Nanobody variants against a plant ubiquitin-like domain

A phenylalanine on a beta strand, next to a helix rich in charged side chains, marked this site on the target, a ubiquitin-like domain-containing protein from the 50 kb inversion clade. All structures and binding outcomes here were computed predictions, and none was measured in an experiment.

Target: MKNNMATTTIAGHKRKSPPDDVCTDVDLSISFQDGNKLFFKVKQNLEFFKVFRDFCNRKKLEYETLKFIHEGTEVKGRQTPKMLNLENGAEIFAVRSQVGGGVSY

Starting nanobody (VHH): EVKLVESGGGLVQPGGSLRLSCAASGFTFSLATMGWYRQTPGKQRDLVADITEFDIIVYGDSVKGRFTISRDNTKNTVYLQMNSLKPEDTAVYYCARIIELRDSLLFYWGQGTQVTVSS

Predicted structure:
């Protein structure tokens, strides 16, 4: 039985947010399987590759074996928080990459 | 020779704020991962926050949303802004330089600064 990591989030419902939030950073969390989260603050223009590598080093995971998912969509290492319009509190889930076309027994 | 000198600790009431500073020398500060850890007597040091050369910040679970780490590479200084302080935040706070080796972490520590939160 696989753990259900389904997340359903209504995109971008924000009105009257002051435009004075020129923060160059975004708060996000990353977790793997058992739900222990790491809470990151990262620059809006920083590529996720550096963030995901830092997460993997702390969790002693191999980056190449993982995919990172936000709201059901894979986050690629070359993307940035700005490209995804992430809001503070965004949750990213690290999951094992499935072996496509692998031999079943 | 790595030197880390913390300052800014003291006594504060619950709900109050403090800002810690750590002046660093003896290494290329702009390329270093710097952090704050805290320790109560008889317990191990716990991560409060750290910040990489790319300004990637990680916070400990109990301080997220209340504490902010920042760095000023022109002054070789790392800061910890502590807001909404609680009695549970009472500890000695240590500045750290953190070096990631292949299979381990290497820490250089300052001498610590006491933070006491009490009414």
């Amino acid at each position: 039985m696989k753990n259900n990591m389904a997340t359903t989030t209504i995109a971008g419902h924000k009105r009257k947010s002051p435009p004075d939030d020129v923060c160059t950073d975004v708060d996000l969390s990353i977790s793997f399987q058992d739900g222990n989260k790491l809470f990151f603050k990262v620059k809006q223009n920083l590529e996720f590759f550096k963030v995901f590598r830092d997460f993997c080093n702390r969790k002693k995971l191999e980056y190449e074996t993982l995919k990172f998912i936000h709201e059901g969509t894979e986050v690629k290492g070359r993307q940035t928080p700005k490209m995804l319009n992430l809001e503070n509190g965004a949750e990213i889930f690290a999951v094992r990459s499935q072996v496509g076309g692998g031999v079943s027994y | 020779e790595v030197k880390l000198v913390e300052s800014g600790g003291g006594l504060v009431q619950p709900g109050g704020s403090l800002r810690l500073s750590c002046a660093a020398s003896g290494f290329t500060f702009s390329l270093a991962t710097m952090g704050w850890y805290r320790q109560t007597p008889g317990k191990q040091r716990d991560l409060v926050a750290d910040i990489t050369e790319f300004d990637i910040i990680v916070y400990g679970d109990s301080v997220k949303g209340r504490f902010t780490i920042s760095r000023d590479n022109t002054k070789n200084t790392v800061y910890l802004q502590m807001n909404s302080l609680k009695p549970e935040d009472t500890a000695v706070y240590y500045c750290a330089r953190i070096i990631e080796l292949r299979d381990s972490l290497l820490f250089y520590w300052g001498q610590g600064t006491q933070v006491t939160v009490s009414s």

Numbering runs sequentially along each chain and follows no antibody scheme. At the start, the binder's I56 and V58 in CDR2 rested on that phenylalanine, F40, while its I57 and Y59 paired backbone to backbone with target K41 and F39. Binder D50 and D55 formed salt bridges with target R58 and K43. Each variant was built on the working design, meaning the best one so far.

1. D50L/F54N/I57V, when placed in the working design, shifted predicted binding unfavorably. Binder D50 had paired with target R58, F54 had leaned on target K50, and I57 on target K41. The variant could not be placed reliably, so its contacts were unknown. Losing the salt bridge was one possible cost, and the starting design stayed.

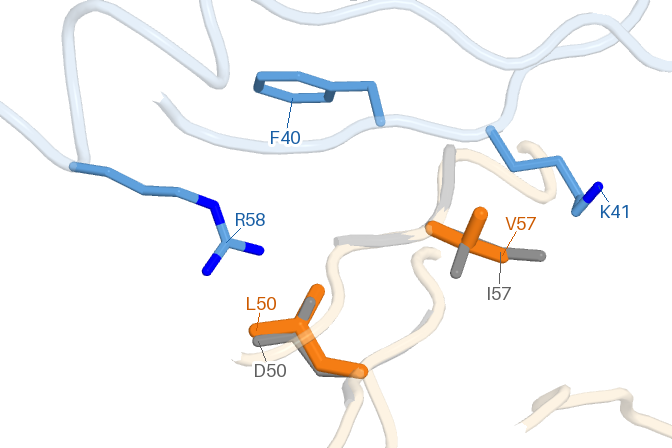
I57V and D50L near target F40, K41 and R58, overlaid on the earlier pose, with old side chains gray, new ones orange and target residues blue. Only one of the repeated predictions is pictured each time, with dashes for its possible hydrogen bonds; a bond that most other predictions lack is treated as absent in the text.

2. The model said E100F greatly strengthened the interface. In CDR3, the glutamate had touched and hydrogen-bonded to target N57, whereas the phenylalanine lay against both N57 and R58. A broad ring covering these helix side chains was apparently worth more than the hydrogen bond. The edit was carried forward.

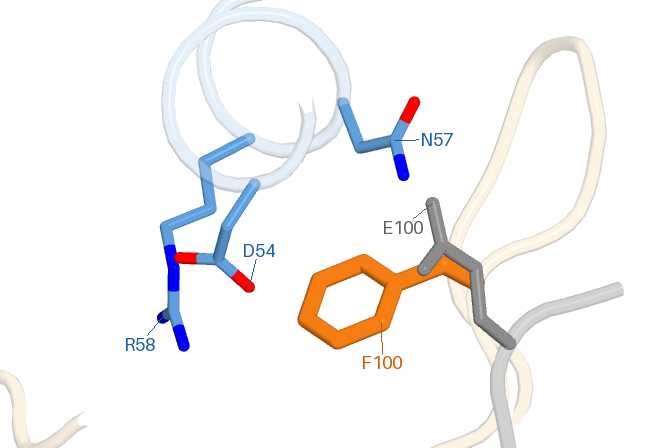
E100F beside target D54, N57 and R58.

3. Against the working design, F54Y/I57D/Y59D likely lost heavily on predicted binding. Binder I57 and Y59 had both lain against target K41, and F54 against target K50, but no trustworthy pose emerged for the variant. Aspartate is a poor strand former, so two of them may have undone the backbone pairing. None of the edits was kept.

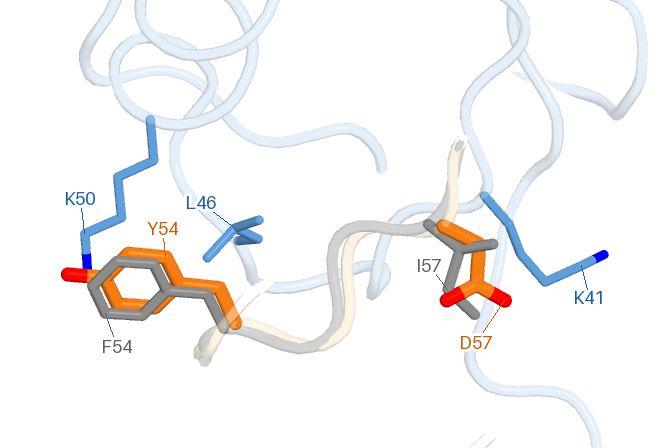
I57D and F54Y with target K41, L46 and K50.

4. F54E/V58M/F100S was tried, and binding dropped sharply, per the model. In a shifted pose, binder E54 formed a salt bridge with target K50 and M58 reached target L38, but S100 only grazed target N57. Removing the ring at 100 plausibly outweighed the new contacts, though the other edits could also have hurt. The set was discarded.

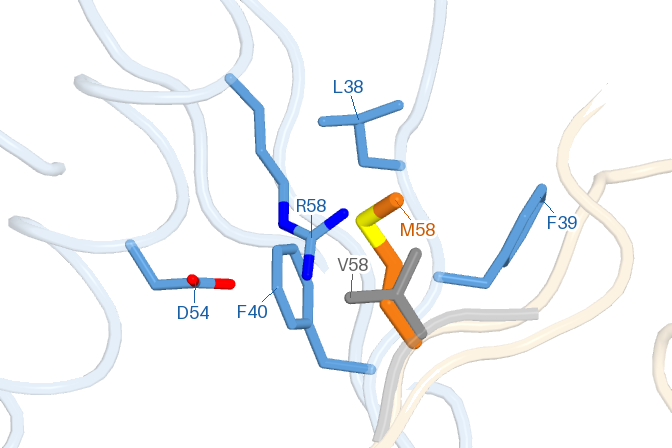
V58M among target L38, F39, F40, D54 and R58.

5. I56L, when placed in the working design, left predicted binding about where it was. Both isomers sat against target F40, V42, L46 and V51, with leucine trading target K50 for D54. This hydrophobic patch seemed to accept either branching pattern. I56 stayed.

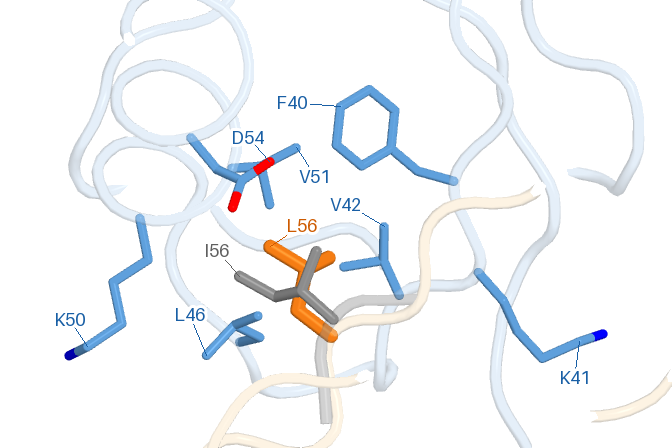
I56L with target F40, V42, L46, K50, V51 and D54.

6. The model said T52N strengthened the interface. This CDR2 threonine had only brushed target D54 and R58, while asparagine made a hydrogen bond to D54. Its amide reaches slightly farther than a threonine hydroxyl, which probably brought a donor within range of the carboxylate. N52 joined the working design.

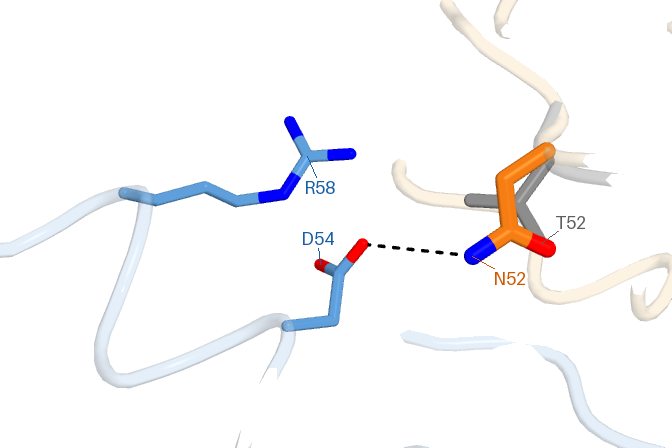
T52N next to target D54 and R58.

7. Against the working design, F100H likely lost on modelled binding. Phenylalanine had covered target N57 and R58, but histidine held no lasting contact, and the backbone hydrogen bonds from binder L101 and S104 to target K60 also disappeared. The larger, less polar ring may therefore have steadied the neighboring stretch of CDR3. F100 was retained.

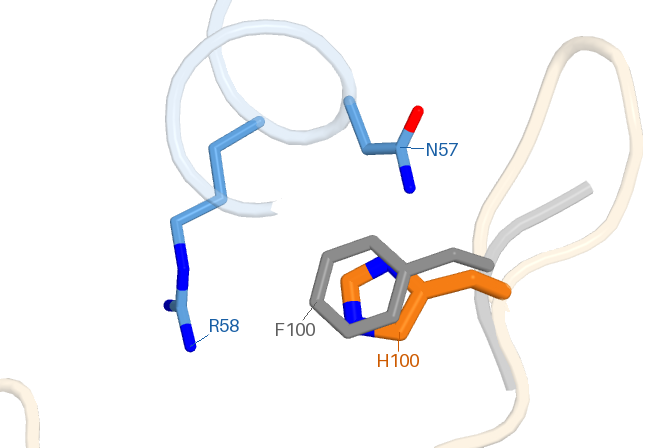
F100H with target N57 and R58.

8. L101Q was tried, and binding held roughly steady, per the model. Leucine and glutamine made the same backbone hydrogen bond to target K60. A contact through the main chain can survive a side-chain swap, which probably explained the tie. L101 remained.

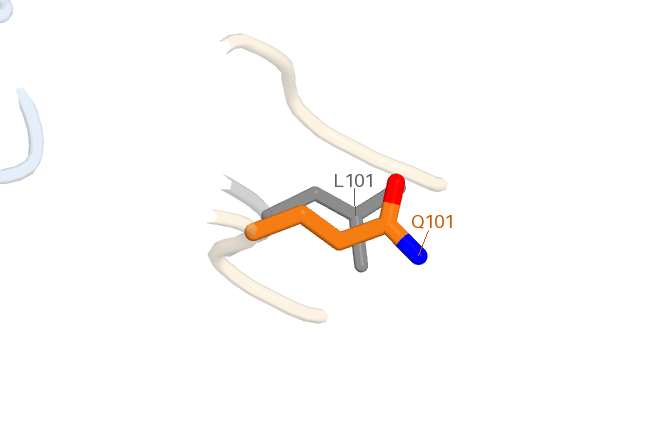
L101Q, with no target residue near enough to be drawn.

9. F54K, when placed in the working design, shifted predicted binding very unfavorably. The ring had rested on target L46 and K50, whereas lysine brought its positive charge close to that of K50. The pose moved, and binder L101 lost its hydrogen bond to target K60. Charge repulsion was the likeliest cause, and the edit was dropped.

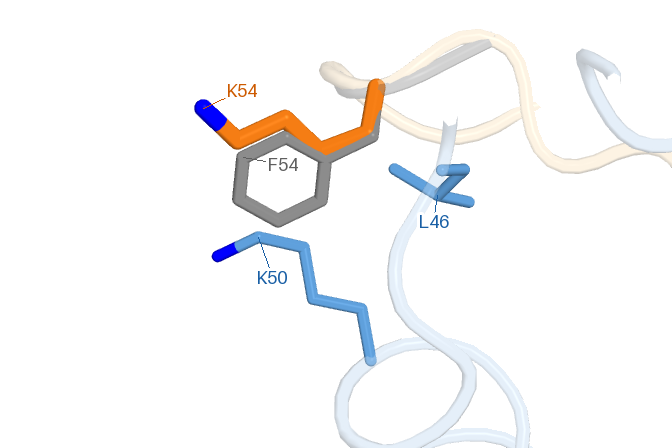
F54K near target L46 and K50, with the old binder overlaid on the new pose.

10. The model said F54M left the interface about as strong as before. Methionine gave up target L46 but still lay along K50. Since this flexible, uncharged chain was tolerated, lysine's trouble was probably its charge more than the missing ring. The working design kept F54.

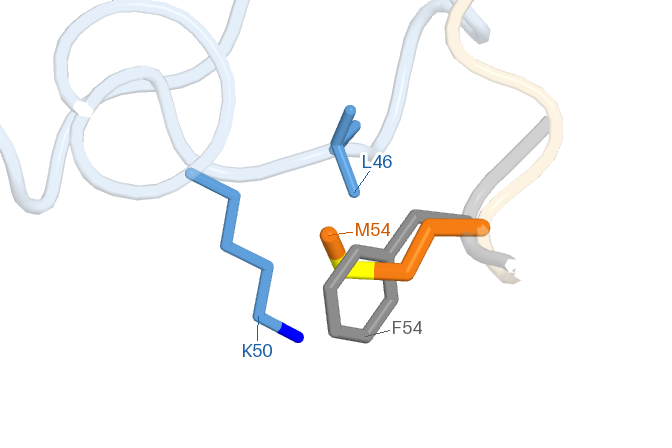
F54M beside target L46 and K50.

11. Against the working design, N52I/I57E/S104Q likely lost on computed binding. Binder I52 touched target D54 without the hydrogen bond, Q104 let go of target K60, and E57 preserved the pairing with target K41. The pose also moved, pulling binder D55 off target K43 and I56 off target F40. The lost hydrogen bonds may have contributed, but the edits were not tested separately, and none was kept.

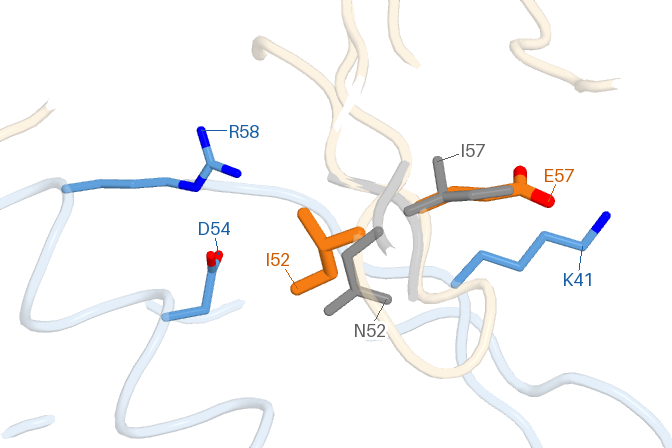
I57E and N52I near target K41, D54 and R58, with the old binder overlaid on the new pose.

12. V58Q was tried, and binding fell steeply, per the model. Valine had sat against both target F40 and R58. Glutamine gained a hydrogen bond to R58 but lost F40, suggesting that nonpolar contact with the aromatic ring mattered much more here than an added polar bond. V58 stayed.

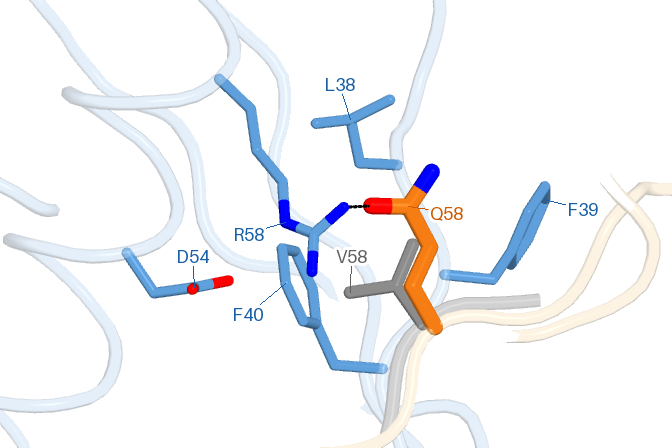
V58Q among target L38, F39, F40, D54 and R58.

13. D55L/F100R/L105D, when placed in the working design, shifted predicted binding favorably. Binder D105 formed a salt bridge with target K60, which leucine had hardly reached. L55 still touched target K43 but gave up that salt bridge, and R100 lay across target N57 and R58 despite sharing the latter's charge. The new ion pair may have paid for these apparent costs, although no edit could be credited alone. All three were carried forward.

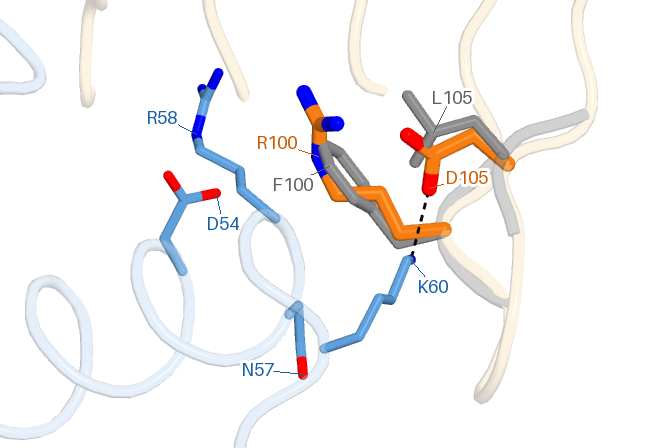
F100R and L105D near target D54, N57, R58 and K60, with the old binder overlaid on the new pose.

14. The model said I57V left the strength of the interface essentially intact. Valine lost isoleucine's packing against target K41 but kept the backbone hydrogen bond. Both residues suit a strand, and the pairing seemed to be what counted. I57 was retained.

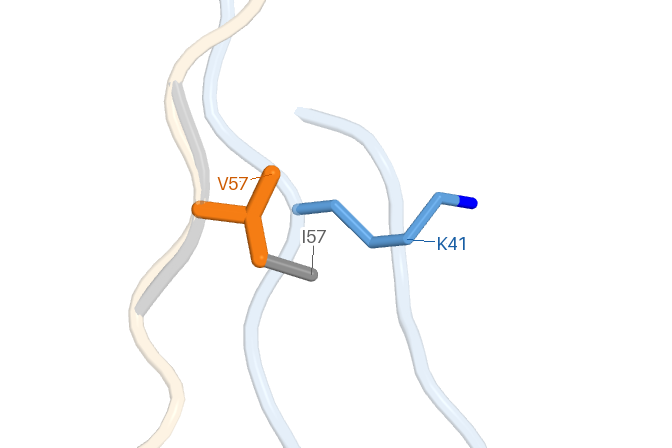
I57V alongside target K41.

15. Against the working design, N52P/F54Y/D103S likely lost by a wide margin on predicted binding. Binder N52 by then only skimmed target D54, as did proline, and position 103 stayed marginal to target K60. Y54 lost the contact with target L46, and in the shifted pose binder Y59 no longer rested on target K41. Proline may have distorted CDR2, but the contacts did not single out a cause. The set was discarded.

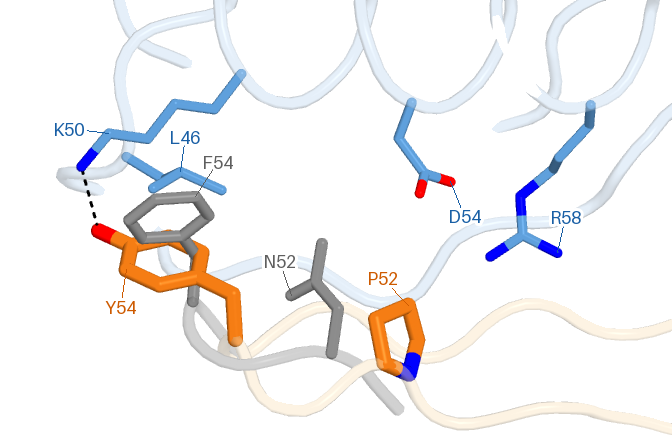
F54Y and N52P with target L46, K50, D54 and R58.

16. L55E/I57Q/D103Y was tried, and binding held about level, per the model. Binder E55 restored a salt bridge to target K43, Q57 kept isoleucine's contacts with target K41, and Y103 remained on the fringe of target K60. Unless the edits offset one another, the bridge to K43 seemed to add little. The working design was unchanged.

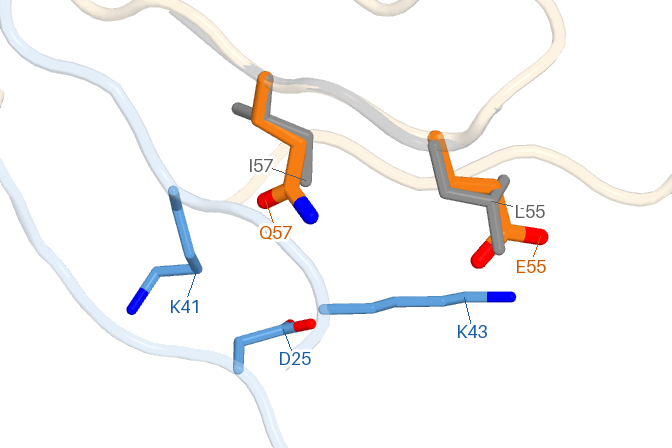
I57Q and L55E near target D25, K41 and K43.

17. I56A, when placed in the working design, shifted predicted binding unfavorably. Isoleucine had nestled among target F40, V42, L46, K50, V51 and D54, while alanine made only glancing contact with K41, V42 and L46. A lone methyl group presumably left the space between strand and helix underfilled. I56 stayed.

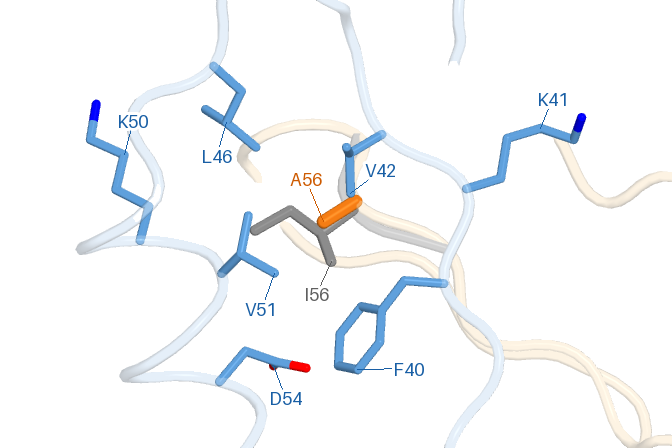
I56A with target F40, K41, V42, L46, K50, V51 and D54.

The best design overall was variant 13, which differed from the start by T52N/D55L/E100R/L105D. It ranked far above the start on predicted binding, and its interface was modelled with confidence.

Final nanobody: EVKLVESGGGLVQPGGSLRLSCAASGFTFSLATMGWYRQTPGKQRDLVADINEFLIIVYGDSVKGRFTISRDNTKNTVYLQMNSLKPEDTAVYYCARIIRLRDSDLFYWGQGTQVTVSS

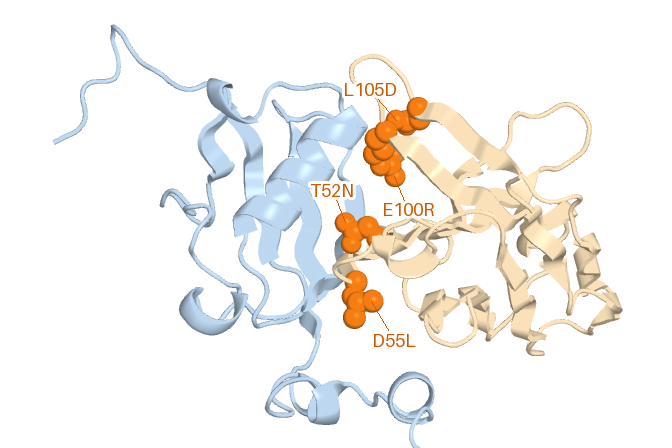
The whole final complex, with the target pale blue, the binder pale orange and side chains that differ from the start as orange spheres.

For this target, the predictions favored a CDR2 strand paired through binder positions 57 and 59 with target K41 and F39, supported by nonpolar side chains on target F40. That meant isoleucine or leucine at binder 56 and valine at 58, with phenylalanine or methionine at 54 against target K50. Asparagine was preferred to threonine at 52, though its hydrogen bond did not persist, and binder D50 kept its salt bridge to target R58. Binder positions 55, 57, 101 and 103 looked more permissive.

In CDR3, the predictions favored a large side chain at 100 able to lie across target N57 and R58, either phenylalanine or, in the company of L55 and D105, arginine. The best design also held target K60 through backbone hydrogen bonds and an acidic residue at 105. The clearest things to avoid in the binder were a positive charge at 54, a very small residue at 56, a polar one such as glutamine at 58, and histidine at 100. Proline at 52 and aspartates at 57 and 59 were suspect too, but appeared only alongside other edits.